An arginine on a helix of the target, a bacterial MarR family transcriptional regulator, offers a binder both a charged tip and a long stem to lean against. Alanines and a leucine follow it along the helix, and an aspartate sits on a nearby loop.

Target sequence: MTTKRSLDIQVKRIYDSPAPDDGSRVLIDRLWPRGVSKERAGLDAWEKELAPSDELRRWYGHDPDHYDEFAARYRQELAEPARAAELDRLRALARAGRLTLLTATKDLPHGHVRVLTDVLTSS

Starting nanobody (VHH): EVQLVESGGGLVQPGRSLTLSCAASGFLSDILFAGWYRQAPGKQRELVAAITRHSTNYADSVKGRFTISRDNAKNSIYLQMNSLRPEDTALYYCAAFDKSSREIYWGQGTQVTVSS

Co-folded model of the target and the binder:
Amino acid sequence: MTTKRSLDIQVKRIYDSPAPDDGSRVLIDRLWPRGVSKERAGLDAWEKELAPSDELRRWYGHDPDHYDEFAARYRQELAEPARAAELDRLRALARAGRLTLLTATKDLPHGHVRVLTDVLTSS
Amino acid sequence: EVQLVESGGGLVQPGRSLTLSCAASGFLSDILFAGWYRQAPGKQRELVAAITRHSTNYADSVKGRFTISRDNAKNSIYLQMNSLRPEDTALYYCAAFDKSSREIYWGQGTQVTVSS
């Protein structure tokens, strides 16, 4: 009998201070955040290809009335075969230890990183 | 190109110990994680133990019995397996996720058989 492991994923803003128990720290924004040096960010990786496309990000504009459509379209982008290996590598990292997904986005519950977390855990 | 080579497998009686070794034969610039996976016949490959820059993690079935360690100077990863049980019988694979290449490299595996 094989038991599937639950993934230990948390989401933080990149502007929050790194914590010792953040585990692997991965930025999921297509653009580098303003006002953050690489040294202060403390990143293990920057996975910009897993962020929403420029077209989708500009269309959404962080408008809450568009969130449901944004989430659906972003899930479709993440479902493209070109993303499969990158998602699997993030899943492997999350199984190896805690994974902290970072973003400059202010509204974490209505942001792209929440959608990505759902995709990583639902496989 | 990186090659991972496992060694240390074999046939042992229940309750005994084995140490698996994994040596990398190429340059690894920076590893996001390294780990040991196993696959028993008819089962899916599962993570047994992993080590990152920040922590170690173990499957529940091996906690307290197995210990992963890493020797960066020897470019090697080890799995100490104590109190072995028949259900630990599997092909054991070493894996490393290299940051620079963004690839997970896999060894060919080493067989561990626990039988009376």

Numbering runs sequentially along each chain, with no antibody scheme. All structures and outcomes here are computed, and none is measured.

That arginine is target R89, initially met by binder F97, R102 and I104 of CDR3, the third binding loop. Binder F33 in CDR1 covers target A92, L93 and A96, while binder R53 in CDR2 forms a salt bridge with the aspartate, D44. Each trial swaps binder residues in the parent sequence, meaning the best design so far.

Problem: How does L32H compare with the parent sequence in affinity?

Solution: It is predicted to fall far short. L32 in CDR1 rests against target D44, and with histidine there is no reliable placement of the binder. A polar ring may fit poorly where leucine sat.

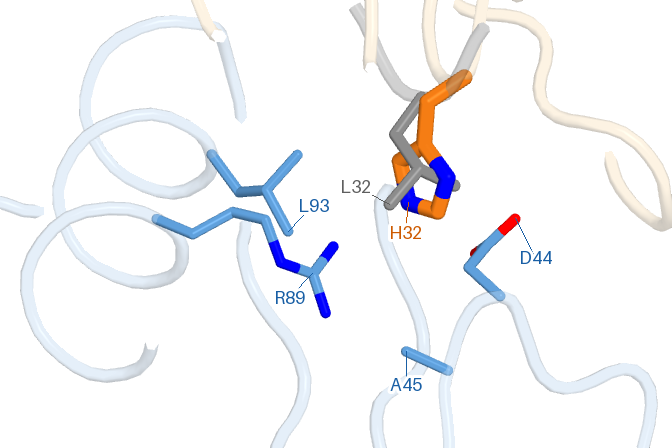
L32H beside target D44, A45, R89 and L93, with the old side chain gray, the new one orange and target residues blue. Dashes in these pictures mark polar contacts in a single prediction; the text goes by what most predictions agree on, which may be fewer bonds.

Problem: Where does H54S stand relative to the parent sequence?

Solution: Far ahead in the prediction, and the swap is kept. H54 in CDR2 hydrogen-bonds to target D44 and the G23 backbone, whereas serine only grazes target P20. Binder L32 and F97 now reach target L93, although T52 and I104 lose their helix contacts. The smaller residue may let the binder settle differently, outweighing the lost hydrogen bonds.

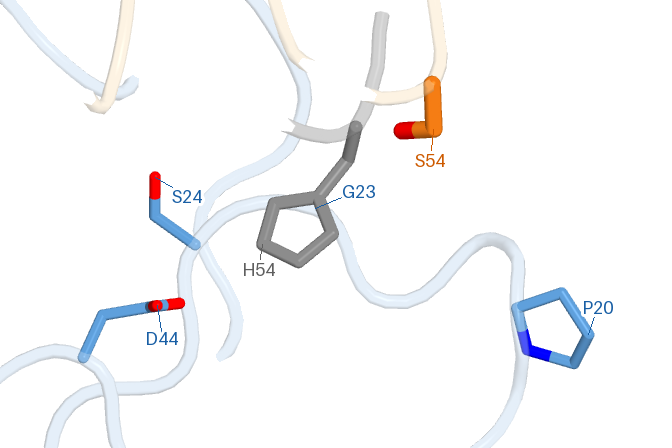
H54S with target P20, G23, S24 and D44.

Problem: What verdict would you give K99F with R102P?

Solution: Favourable; predicted binding goes up, and both swaps are kept. CDR3 gives up salt bridges to target D44 and E47, and F99 merely brushes D44. Proline retains the backbone hydrogen bond to target R89, binder S101 adds another, and binder S55 bonds to the target A96 backbone. Proline may steady the loop, but neither swap can be credited alone.

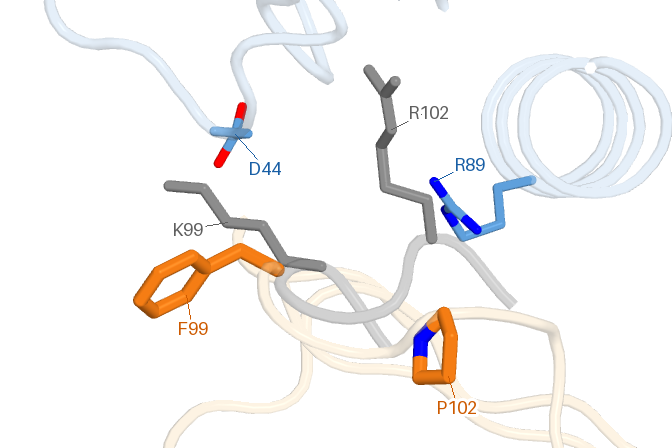
K99F and R102P with target D44 and R89, the old binder laid onto the new pose.

Problem: Would P102A with I104D make the binder better?

Solution: Probably not; it looks far worse. In the parent sequence, P102 bonds to target R89 and I104 lies against target D88 and R89; the variant finds no convincing fit. A looser loop or a negative charge near D88 could be responsible.

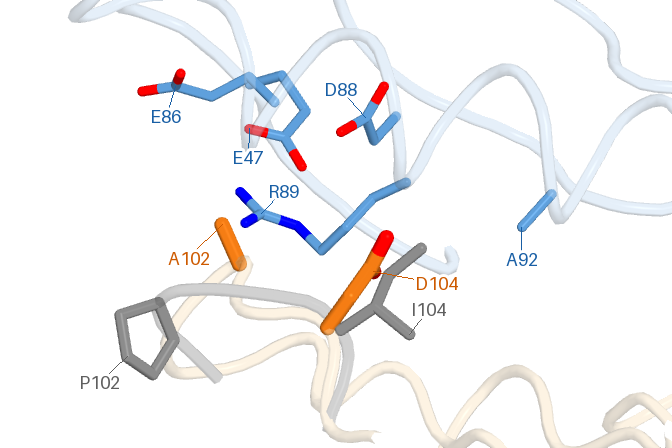
P102A and I104D laid onto the earlier pose, near target E47, D88 and R89.

Problem: Does F33M with A50G bind more tightly or more loosely?

Solution: Neither; it is predicted to bind about as well, so the parent sequence stays. Methionine keeps target A92 and A96 and adds L93. Glycine in CDR2 nearly lets go of A96, which binder T52 now meets. These changes may offset each other.

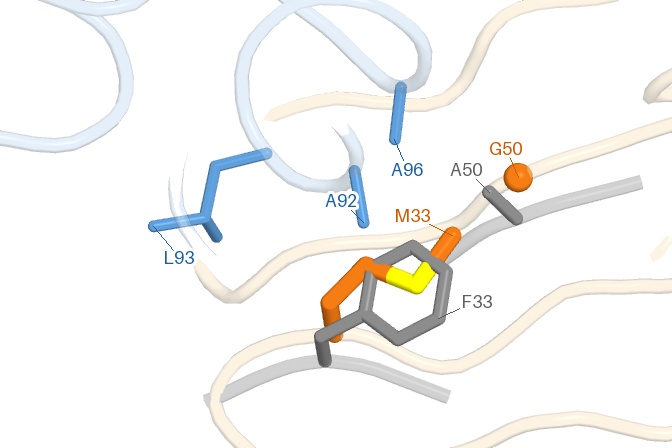
F33M and A50G with target A92, L93 and A96.

Problem: How does F97M compare with the parent sequence?

Solution: Its predicted binding falls far short. F97 spans target R89, A92 and L93, and methionine leaves the binder without a dependable position. Both side chains are hydrophobic, so the flat ring itself seems to matter.

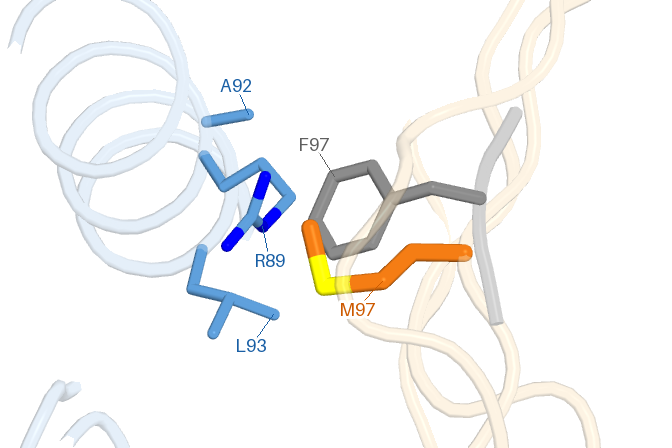
F97M with target R89, A92 and L93.

Problem: Where does F33V with S101A stand?

Solution: Far behind in the prediction. F33 covers target A92 and A96, and the S101 backbone bonds to target R89; the variant yields no trustworthy complex. Alanine retains that backbone, so valine's short reach is a plausible cause, though it is not tested alone.

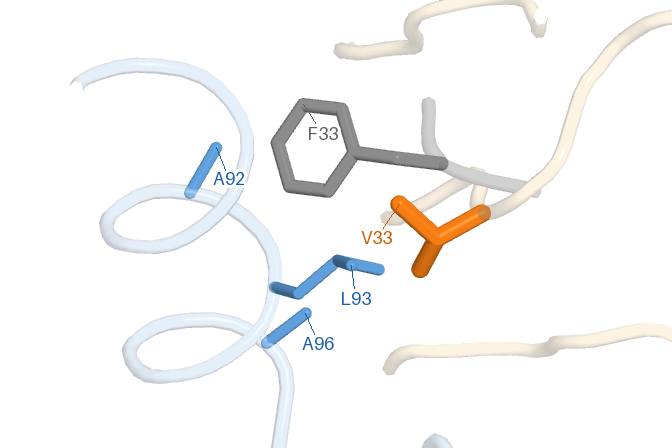
F33V with target A92, L93 and A96.

Problem: What verdict would you give S54H with F97L?

Solution: Unfavourable; predicted binding drops sharply. Histidine recovers its hydrogen bonds to target G23 and D44. Leucine keeps target R89 but loses A92 and L93, and binder I104 comes away from the helix too. The recovered bonds apparently cannot make up for that packing.

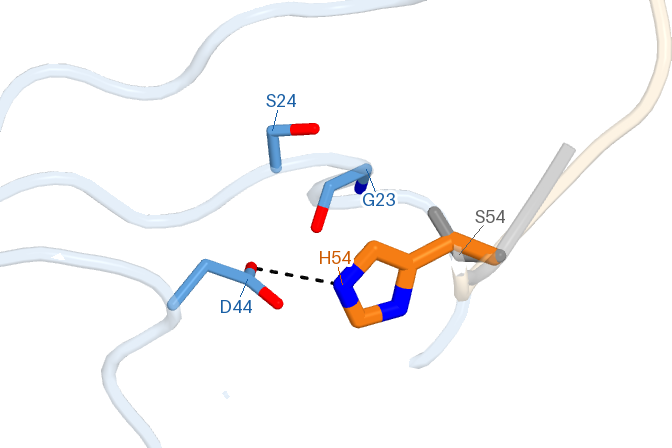
S54H with target G23, S24 and D44.

Problem: Would F97Q with S101K make the binder better?

Solution: Probably not; it looks far worse. Both original residues engage target R89, and the variant cannot be placed with confidence. Glutamine brings a polar amide to a hydrophobic patch, and lysine may be repelled by the arginine. Either could hurt.

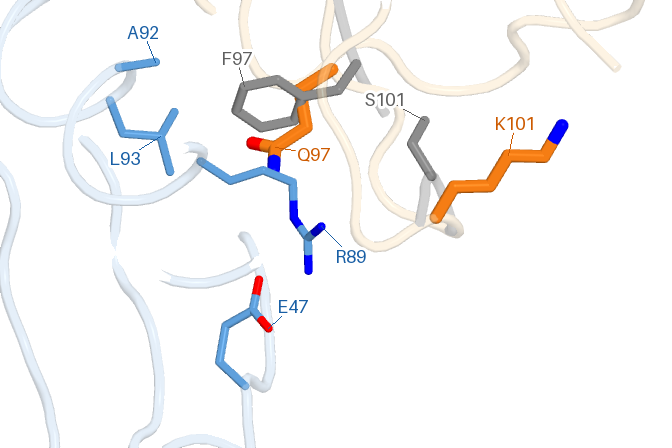
F97Q and S101K laid onto the earlier pose, with target E47, R89, A92 and L93.

Problem: Does L28S with E103M bind more tightly or more loosely?

Solution: More tightly, by prediction, and both swaps are kept. Position 28 in CDR1 has no lasting target contact, and position 103 in CDR3 only skims target A85 and R89 before and after, so their contacts do not explain the gain. Elsewhere, binder F33 regains target L93 and framework D60 forms a salt bridge with target R5, while binder S101 loses its bond to R89.

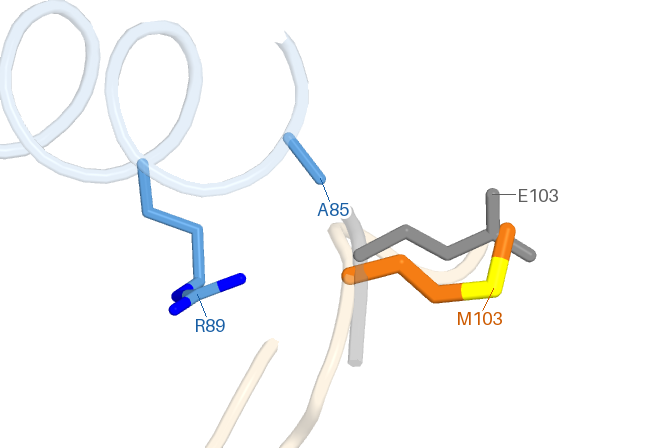
E103M with target A85 and R89.

Problem: How does F99Y with M103V compare with the parent sequence?

Solution: It matches closely in predicted affinity and is not adopted. Either ring at 99 lies against target D44 and A45, and valine remains at the fringe of the helix. The salt bridge from binder D60 to target R5 disappears, which suggests it is dispensable.

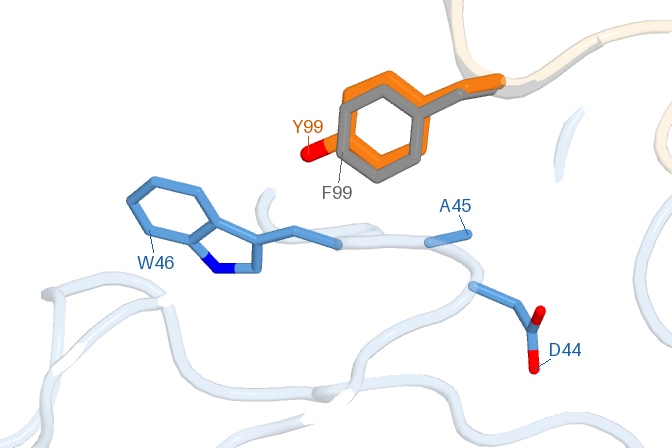
F99Y with target D44, A45 and W46.

Problem: Where does T52D with F97A stand?

Solution: Far behind in the prediction, with no credible bound arrangement. Alanine removes the ring covering target R89, A92 and L93. Aspartate adds charge in CDR2, where threonine lightly meets target S24, L93 and A96. Both could contribute.

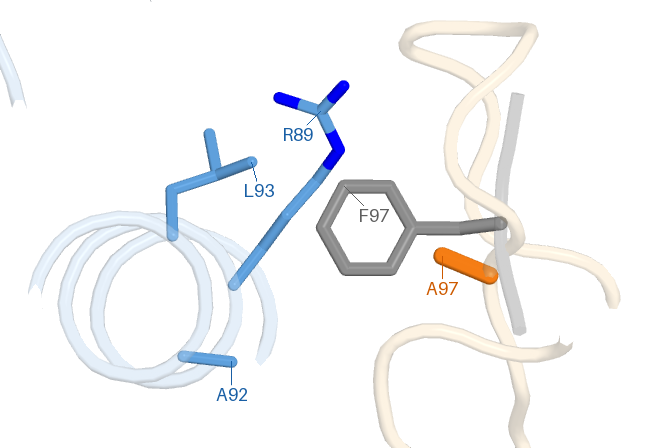
F97A with target R89, A92 and L93.

Problem: What verdict would you give S28T with M103P?

Solution: Unfavourable; predicted binding goes down. Position 28 still makes no regular contact. Proline loses methionine's faint touch on target R89, and binder F99 shifts from target D44 to W46, suggesting that proline here reshapes CDR3.

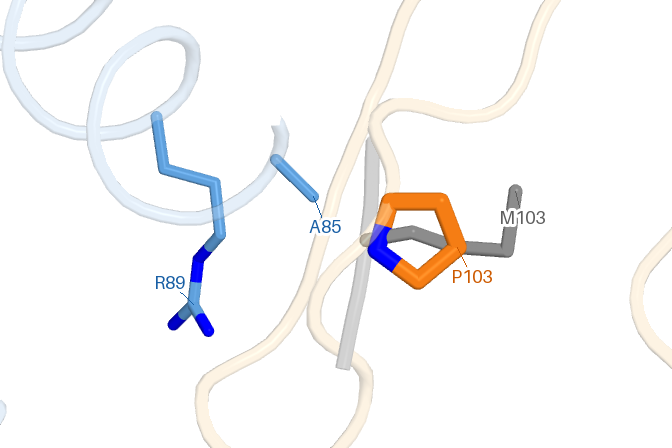
M103P with target A85 and R89.

Problem: Would S28T with S54H make the binder better?

Solution: Probably not; it looks unchanged, and the parent sequence stays. T28 remains out of steady contact, while histidine again bonds to target G23 and D44. Serine's earlier advantage does not reappear, so it may depend on the surrounding sequence.

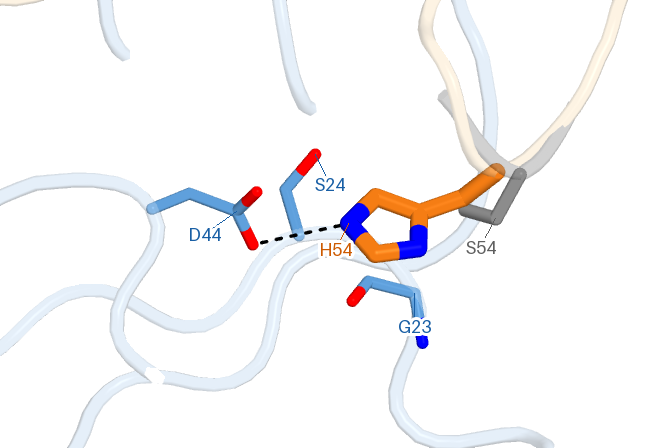
S54H with target G23, S24 and D44.

Problem: Does F97W with I104F bind more tightly or more loosely?

Solution: Far more loosely, according to the prediction. F97 and I104 both lean on target R89, and enlarging them together leaves no well-defined complex. They may crowd each other or the helix.

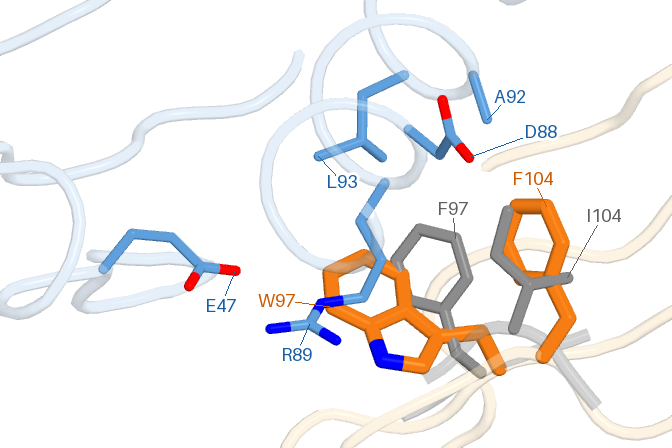
F97W and I104F with target E47, D88, R89, A92 and L93.

Problem: How does S55R compare with the parent sequence?

Solution: It falls short in predicted affinity. Serine in CDR2 hydrogen-bonds to the target A96 backbone. Arginine instead reaches the target D21 backbone and rests on G97. The short bond to the helix end appears more useful, perhaps because a long, flexible chain costs more to immobilize.

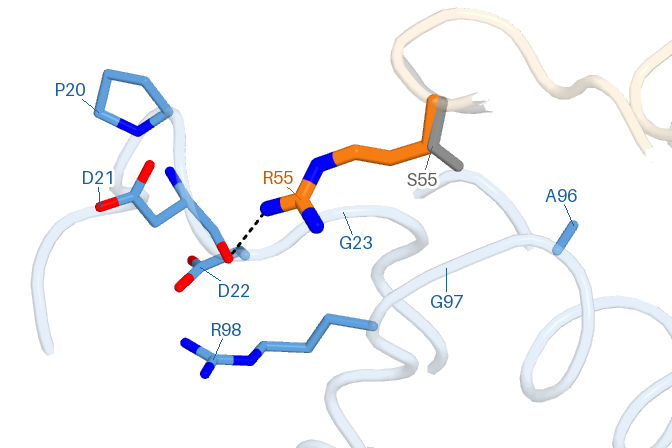
S55R with target D21, A96, G97 and their neighbours.

Problem: Where does F97Q alone stand?

Solution: Far behind in the prediction. Without the ring against target R89, A92 and L93, the binder has no reliable placement. Glutamine therefore does this damage even without the earlier S101K swap.

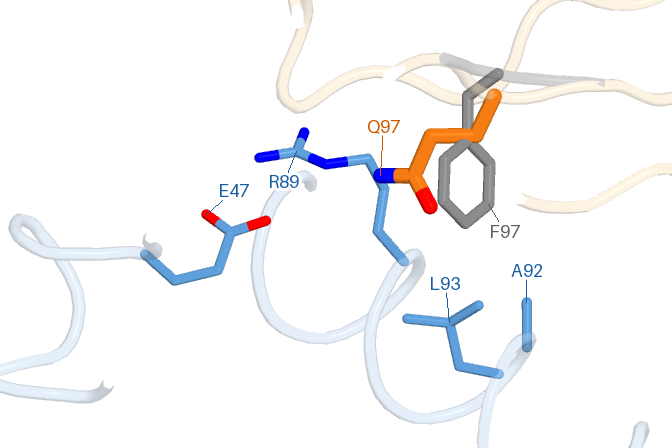
F97Q laid onto the earlier pose, with target E47, R89, A92 and L93.

The best design carries L28S, H54S, K99F, R102P and E103M. It is predicted to bind far better than the start, with a confidently modelled interface.

Final sequence: EVQLVESGGGLVQPGRSLTLSCAASGFSSDILFAGWYRQAPGKQRELVAAITRSSTNYADSVKGRFTISRDNAKNSIYLQMNSLRPEDTALYYCAAFDFSSPMIYWGQGTQVTVSS

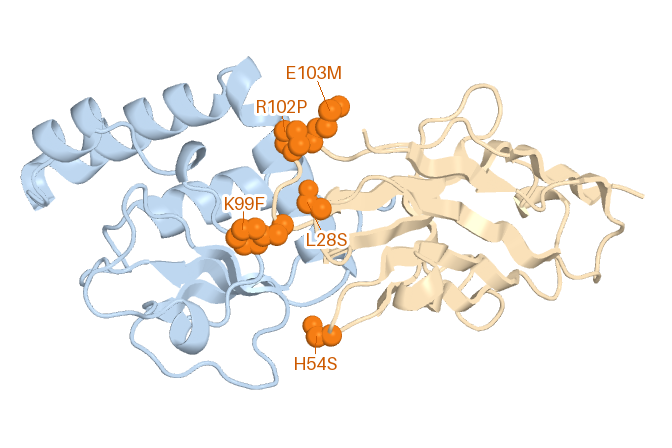
The final complex, with the target pale blue, the binder pale orange and side chains that differ from the start as orange spheres.

The predictions favor a binder that covers the target helix with well-fitted hydrophobic side chains. Phenylalanine at binder 97, against target R89, A92 and L93, is the clearest preference: every variant replacing it fares far worse. Binder 33 appears to need a large nonpolar residue, phenylalanine or methionine, while I104 covers target D88 and R89. At the target's D44 loop, the favored arrangement has binder L32, the R53 salt bridge (never varied), and phenylalanine or tyrosine at 99.

Around this core, the predictions favor serine at binder 55 for its bond to target A96, and proline at 102 alongside F99. Serine is a sound choice at 54, though histidine is tolerated in a later variant. They argue against histidine at 32 and arginine at 55 and, on the evidence of paired swaps only, against valine at 33, proline at 103, and aspartate or phenylalanine at 104. Extra hydrogen bonds and salt bridges do not reliably improve predicted binding, so preserve the helix packing first.